Substitutions in a nanobody designed against a DUF1828 domain-containing protein

The target was a DUF1828 domain-containing protein from Eubacteriales.

Target sequence: MDNKNSIEQLYAYVKDCYDSEFRCRVFEDRVVVATSIFLEGYDESVCNAFCFSPDGRVIINDGGSVADYREIMYADDKFNSDEIKKIMADYDLEFDGKHFTAVCDFDAAGLKAAVRRFLAAIDLLSKSPA

Starting nanobody, numbered sequentially: EVQLVESGGGLVQPGGSLRLSCAASDYLSRIKWIGWYRQAPGKGREFVAAILLSGSTIYADSVKGRFTISRDNSKNTVYLQMNSLRAEDTAVYYCAARLLSDPDRIYWGQGTQVTVSS

All structures and outcomes described here were computed, and none was measured experimentally.

The first variant combined Y59L in CDR2 with R98K in CDR3. Tyr59 had formed a backbone hydrogen bond with target Gly41, and Arg98 salt bridges with target Glu71 and Asp77. The pair appeared to improve predicted binding, and this variant became the reference. Leu59 kept the backbone bond, which needs no particular side chain, while Lys98 paired with Glu71 alone. Nanobody Tyr37 and Ile106 gained packing against target Ala75, which may have outweighed the lost bridge.

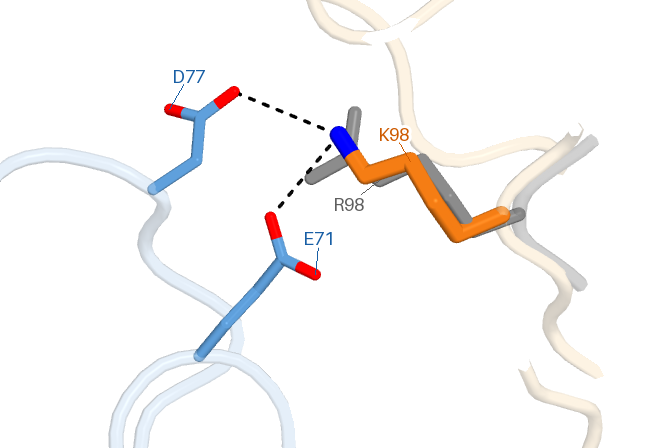
R98K beside target Glu71 and Asp77, with the old side chain in gray, the new one in orange and target residues in blue. Dashes in these pictures mark polar contacts in a single prediction; only those that persist from model to model count as bonds in the text.

S56N altered a CDR2 serine that hydrogen-bonded to target Glu44, and R105F a CDR3 arginine with no stable target contact. When they were introduced, the predicted complex was much weaker. No reliable binding mode emerged, so the loss could not be traced to either substitution.

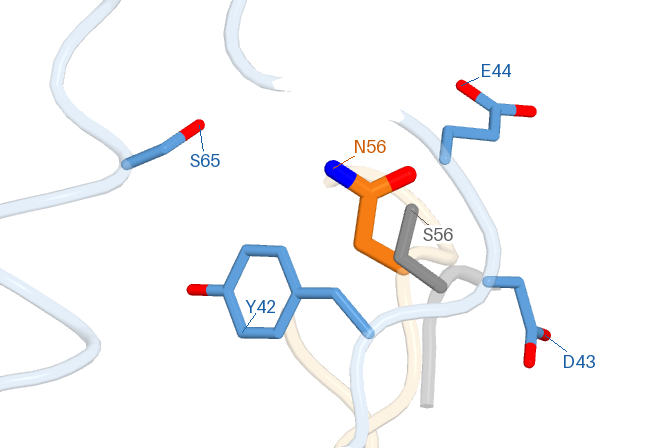
S56N with target Tyr42, Asp43 and Glu44.

S56F replaced the same serine, together with I106N at the CDR3 isoleucine lying against target Ala75. The mutant was expected to bind less avidly than the reference. Phe56 rested on target Tyr42, Asp43 and Glu44, but Asn106 made no lasting contact, and nanobody Trp33 lost its hydrogen bond to target Glu71. A polar amide is probably a poor partner for the methyl group of Ala75.

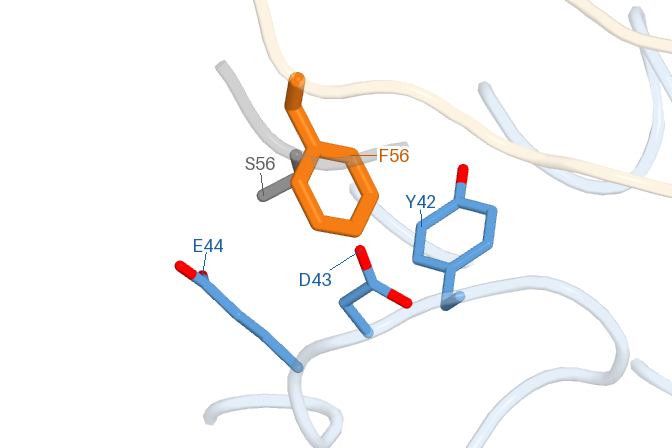
S56F with target Tyr42, Asp43 and Glu44.

K32F removed the CDR1 lysine that formed a salt bridge with target Asp68, and L59I changed the leucine whose backbone bonded to target Gly41. These substitutions appeared to impair predicted binding severely. The nanobody could not be placed with confidence. Phenylalanine cannot pair with a carboxylate, a plausible cause, although the branching of isoleucine next to the backbone may also have mattered.

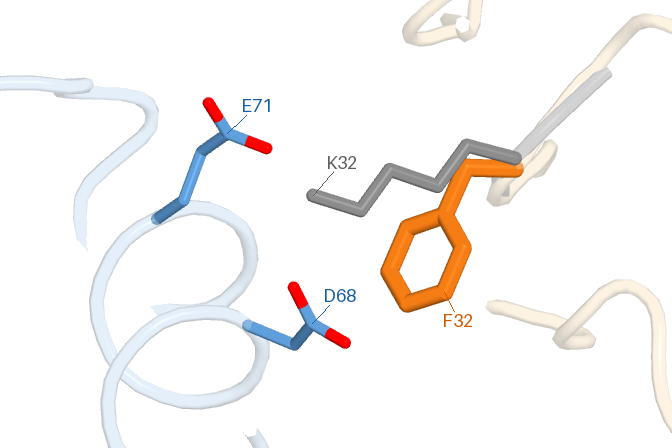
K32F, overlaid on the reference pose, with target Asp68 and Glu71.

I58T and L59G changed adjacent CDR2 residues. Ile58 had packed against target Gly41, Tyr42, Tyr69 and Ile72, while Leu59 supplied the backbone bond to Gly41. With both introduced, the modelled complex was far weaker and had no well-defined arrangement. Threonine would bring a hydroxyl into a largely hydrophobic patch, and glycine may have loosened the strand.

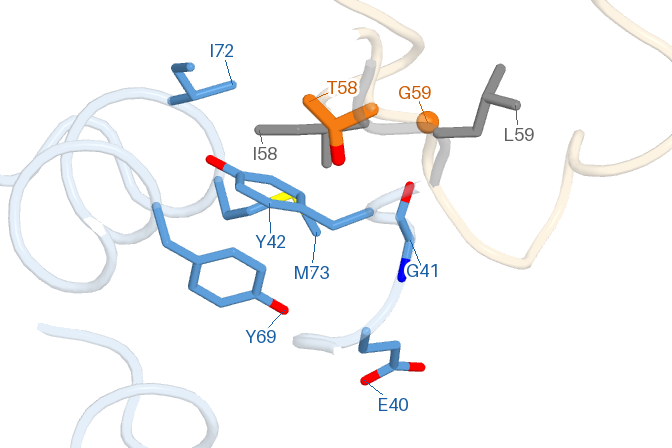
I58T and L59G with target Glu40, Gly41, Tyr42, Tyr69, Ile72 and Met73.

L52F enlarged a CDR2 leucine that touched target Ile72, and P103K replaced a CDR3 proline without steady contacts. The mutant was predicted to bind less avidly than the reference. Phe52 reached target Tyr42 as well as Ile72, Lys103 remained unengaged, and nanobody Lys64 gained a salt bridge with target Glu40. However, nanobody Ile58 left Ile72, and Trp33 and Ser56 lost their hydrogen bonds, suggesting that the ring crowded its neighbours.

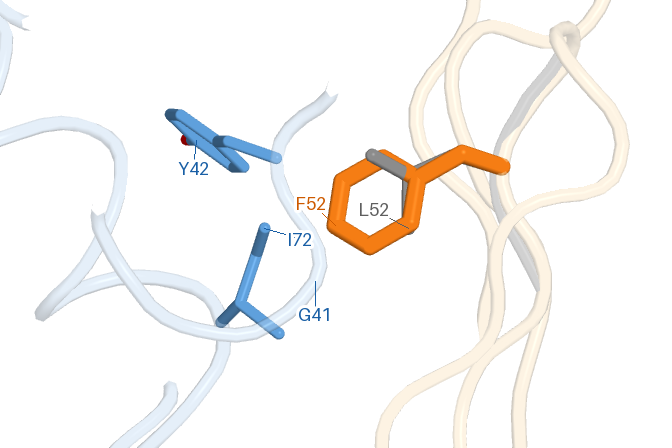
L52F with target Gly41, Tyr42 and Ile72, the reference overlaid on the variant's pose.

W33I was paired with T57K. Trp33 in CDR1 had packed on target Glu71 and Ile72 and hydrogen-bonded to Glu71, while Thr57 in CDR2 was hydrogen-bonded to target Asp43. The combination appeared to impair predicted binding greatly, leaving no dependable pose. Isoleucine lacks both the broad face and the donor of the indole, and lysine lacks the threonine hydroxyl, so either could have been responsible.

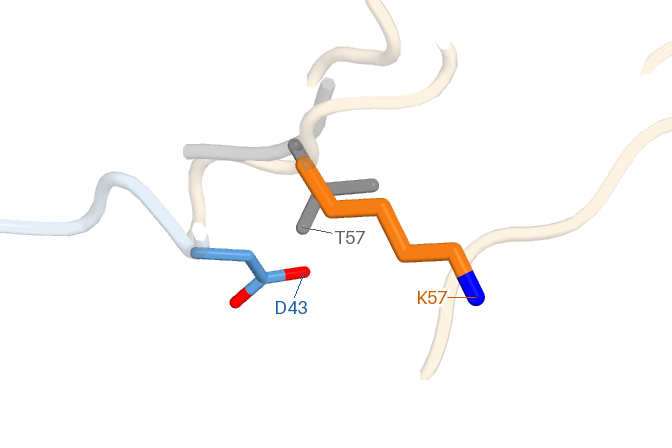
T57K beside target Asp43.

I34M in CDR1 and L53N in CDR2 changed residues that had no persistent contact with the target. When they were introduced, the predicted complex was tighter, and both were carried into the reference. Neither new residue engaged the target. Nanobody Ile58 exchanged target Tyr42 for Glu40, Lys64 formed a salt bridge with Glu40, and the hydrogen bonds from Trp33 to Glu71 and Ser56 to Glu44 disappeared. The effect was presumably indirect, perhaps through loop conformation.

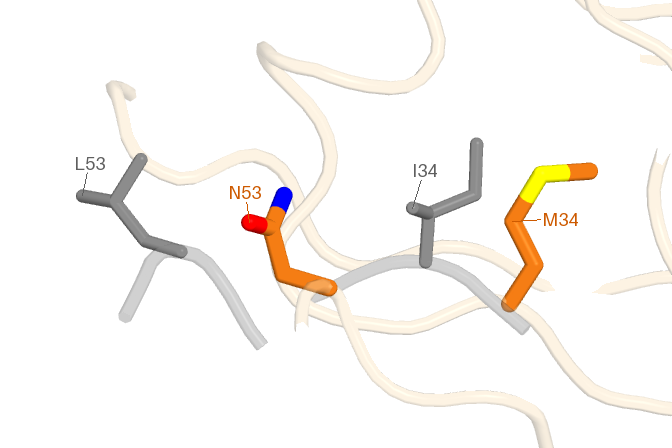
I34M and L53N, with no target residue near enough to be drawn.

S56G removed the side chain of Ser56, now hydrogen-bonded to target Asp43, and L99P replaced a CDR3 leucine with no regular target contact. The mutant was expected to bind more avidly than the reference and succeeded it. Gly56 only grazed target Gly41, and Pro99 stayed out of contact. Nanobody Leu52 gained packing on Gly41 and the Leu59 backbone bonded to target Glu40, although Trp33 left target Glu71. Glycine may have let CDR2 settle against the target loop, or proline may have stiffened CDR3.

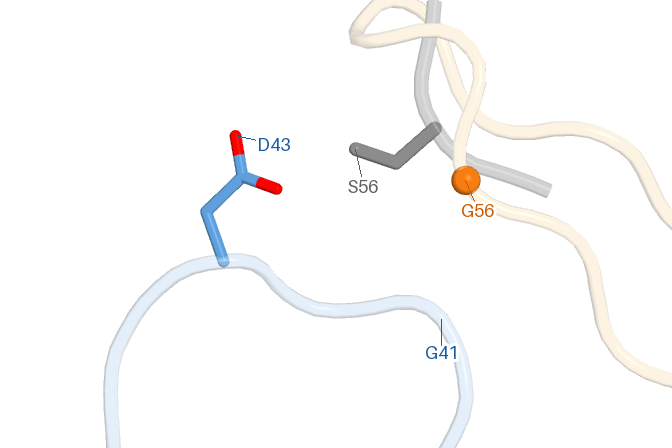
S56G with target Gly41 and Asp43.

W33I, at the tryptophan still resting on target Ile72, was next combined with G56S, at the glycine skirting target Gly41. The pair appeared to impair predicted binding sharply. No credible complex was obtained, as with the earlier W33I variant. This suggested that Ile72 needed the large aromatic partner, though W33I was never tested alone.

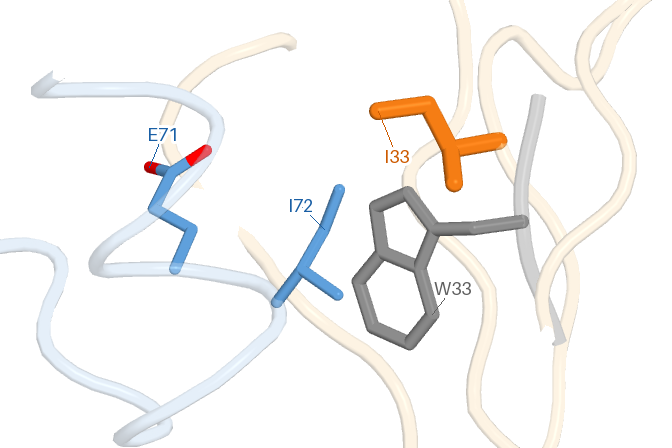
W33I with target Glu71 and Ile72.

I58Y and L59W put aromatic rings where Ile58 had contacted target Glu40, Tyr69 and Ile72 and the Leu59 backbone had bonded to Glu40. With these substitutions, the computed complex was much weaker. The nanobody moved, placing Tyr58 against target Tyr42, Tyr69, Ile72 and Met73 and bonding the Trp59 backbone to Gly41. Nanobody Trp33 and Thr57 regained hydrogen bonds, but the Lys64 salt bridge and the Leu52 contact with Gly41 were lost. The added bulk probably forced a less favorable orientation.

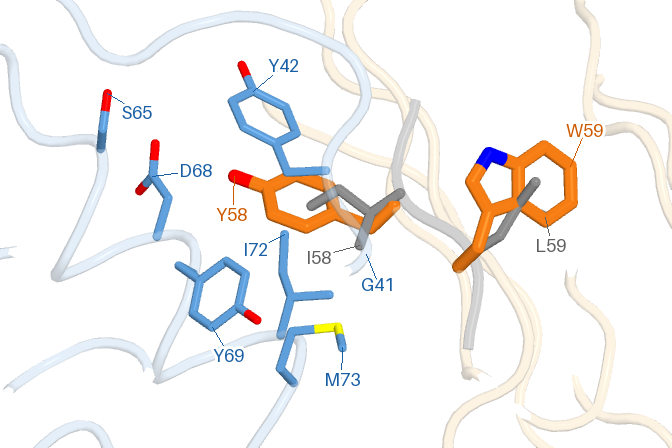
I58Y and L59W with target Gly41, Tyr42, Tyr69, Ile72 and Met73, the reference overlaid on the variant's pose.

G56A added a methyl group beside target Gly41, and I106L altered the isoleucine that now lay against target Glu71 and Ala75. The mutant was predicted to bind far less avidly than the reference. Ala56 only brushed target Asp43 and Glu44, and Leu106 had no stable contact. Nanobody Ile58 and Leu59 lost target Glu40, which instead sat near the like-charged nanobody Asp61. Shape, as well as hydrophobicity, seemed to matter at position 106.

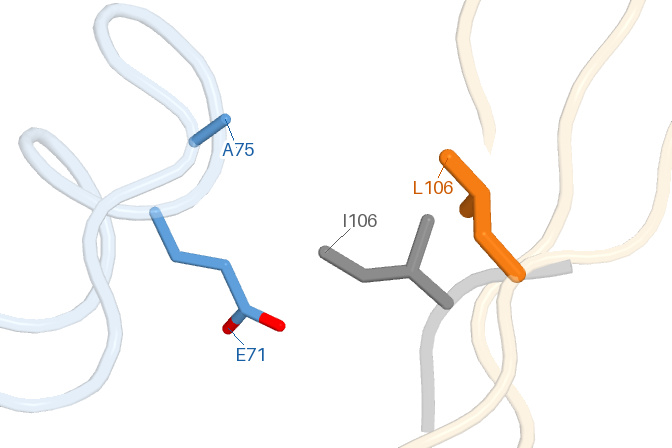
I106L with target Glu71 and Ala75.

G56I and I106P again replaced the glycine near target Gly41 and the isoleucine on target Glu71 and Ala75. They appeared to impair predicted binding substantially. Ile56 packed on target Asp43, while Pro106 scarcely reached Glu71 and Asp76. Nanobody Ile58 lost target Glu40 and Tyr69, and Lys98 came close to target Lys78, a potentially repulsive pairing. Both loops may have been displaced by these conformationally restricted residues.

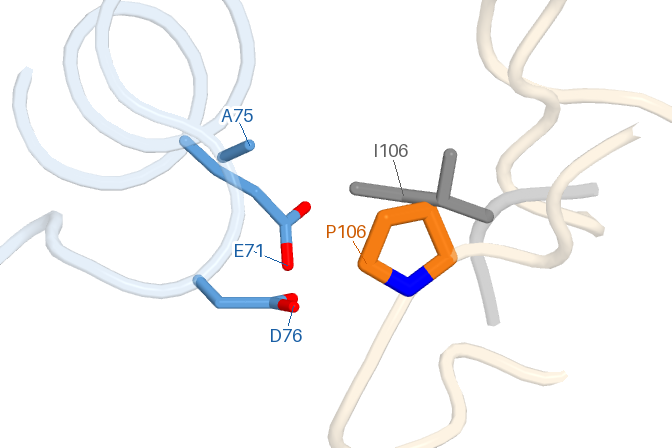
I106P with target Glu71, Ala75 and Asp76.

K98Y and I106S changed the CDR3 lysine that bridged to target Glu71 and the isoleucine packed on Glu71 and Ala75. When both were introduced, the predicted complex was far weaker, and its geometry was uncertain. Removing the positive charge and the hydrophobic contact together probably left CDR3 with little hold on the target.

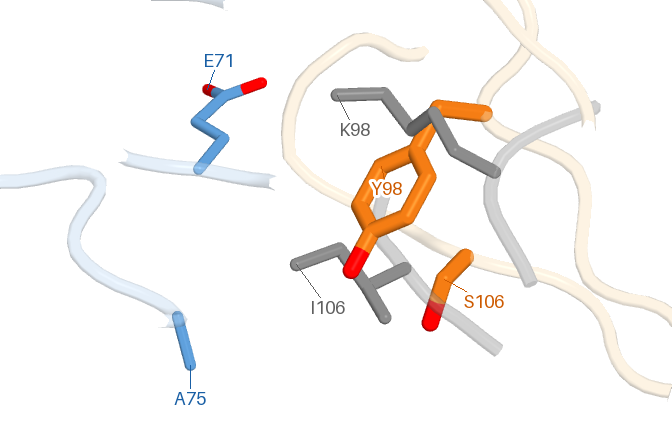
K98Y and I106S with target Glu71 and Ala75.

S54G affected a CDR2 serine in marginal contact with target Gly41 and Asp43, and I58V shortened the isoleucine on target Glu40, Tyr69 and Ile72. The mutant was expected to bind much less avidly than the reference. In a shifted pose, Gly54 lost contact and Val58 lay on Gly41 and Tyr42. Nanobody Leu52 left those residues, and Asp61 approached Glu40. Valine may have been too short to hold the Tyr69 and Ile72 patch.

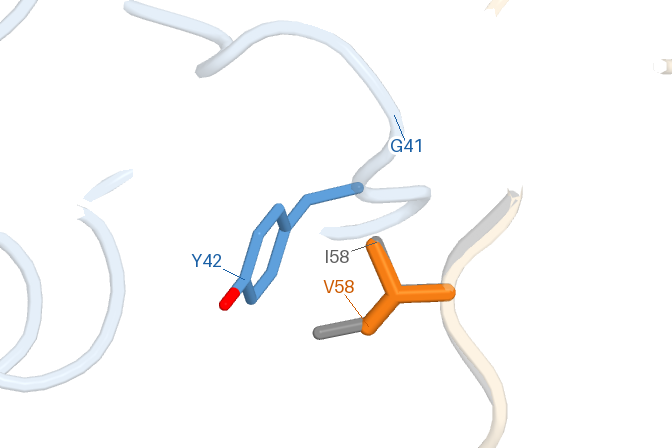
I58V with target Gly41 and Tyr42, the reference overlaid on the variant's pose.

G56S and L59Y restored the starting residues at the glycine near target Gly41 and the leucine bonded to target Glu40. The reversions appeared to impair predicted binding. Ser56 hydrogen-bonded to Asp43 and the Gly41 backbone of the target, but Tyr59 hardly touched Glu40, and nanobody Leu52 and Ile58 lost Gly41 and Glu40, respectively. The new hydrogen bonds apparently did not compensate for the poorer fit along this loop.

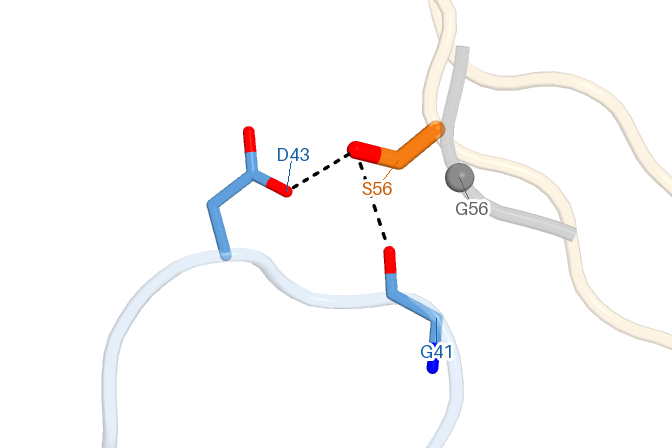
G56S with target Gly41 and Asp43.

L52W enlarged the leucine on target Gly41 and Tyr42, while I58V trimmed the isoleucine on target Glu40, Tyr69 and Ile72. With this pair, the modelled complex was much weaker, and no trustworthy pose was found. The result was consistent with limited room at position 52, but I58V had already accompanied a large loss and might alone account for it.

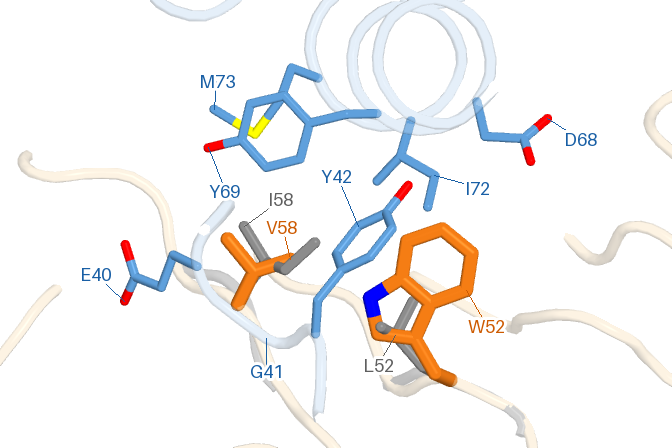
L52W and I58V with target Glu40, Gly41, Tyr42, Tyr69 and Ile72.

K32V removed the lysine paired with target Asp68, and I58L moved the branch point of the side chain contacting target Glu40, Tyr69 and Ile72. The mutant was predicted to bind far less avidly than the reference. Val32 barely reached Asp68, and the nanobody was repositioned, with Leu58 against target Gly41, Tyr42, Tyr69, Ile72 and Met73. Nanobody Leu59 and Lys64 lost their bonds to Glu40. Broader hydrophobic packing seemingly could not replace the polar anchors.

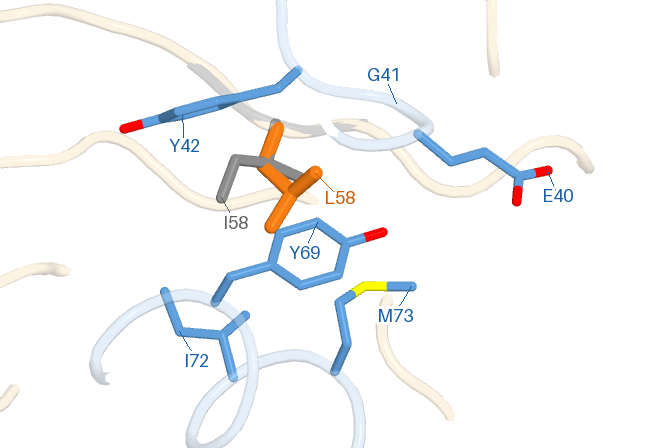
I58L with target Glu40, Gly41, Tyr42, Tyr69, Ile72 and Met73, the reference overlaid on the variant's pose.

The best design overall carried I34M, L53N, S56G, Y59L, R98K and L99P. It was predicted to bind far better than the starting nanobody, and its interface was modelled with moderate confidence.

Final sequence: EVQLVESGGGLVQPGGSLRLSCAASDYLSRIKWMGWYRQAPGKGREFVAAILNSGGTILADSVKGRFTISRDNSKNTVYLQMNSLRAEDTAVYYCAAKPLSDPDRIYWGQGTQVTVSS

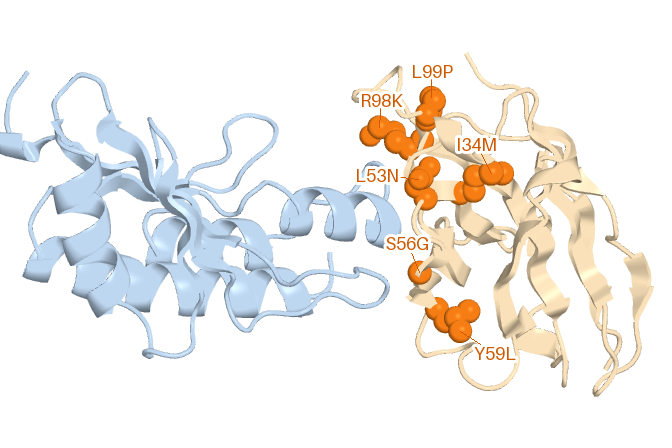
The final complex, with the target in pale blue, the nanobody in pale orange and side chains that differ from the start as orange spheres.

The predictions favored a binder that covered the target's helical patch of Tyr69, Ile72 and Met73 with closely fitted hydrophobic side chains. Nanobody Trp33, Ile58 and framework Phe47 provided these, while framework Tyr37 hydrogen-bonded to the Ile72 backbone and Ile106 covered target Glu71 and Ala75. Around this core, the models favored positive charges facing the target's acids: nanobody Lys32 at Asp68, Lys98 at Glu71 and Lys64 at Glu40. Along the target loop from Glu40 to Asp43, they favored leucines at nanobody positions 52 and 59, the latter bonding through its backbone, and glycine at 56.

The changes to avoid, on these predictions, were loss of the charge at nanobody positions 32 or 98, loss of the ring at 33, aromatic bulk at 52 or 59, and replacement of Ile58 or Ile106, even by similar residues. Because substitutions were always made in pairs, each of these preferences remained an inference.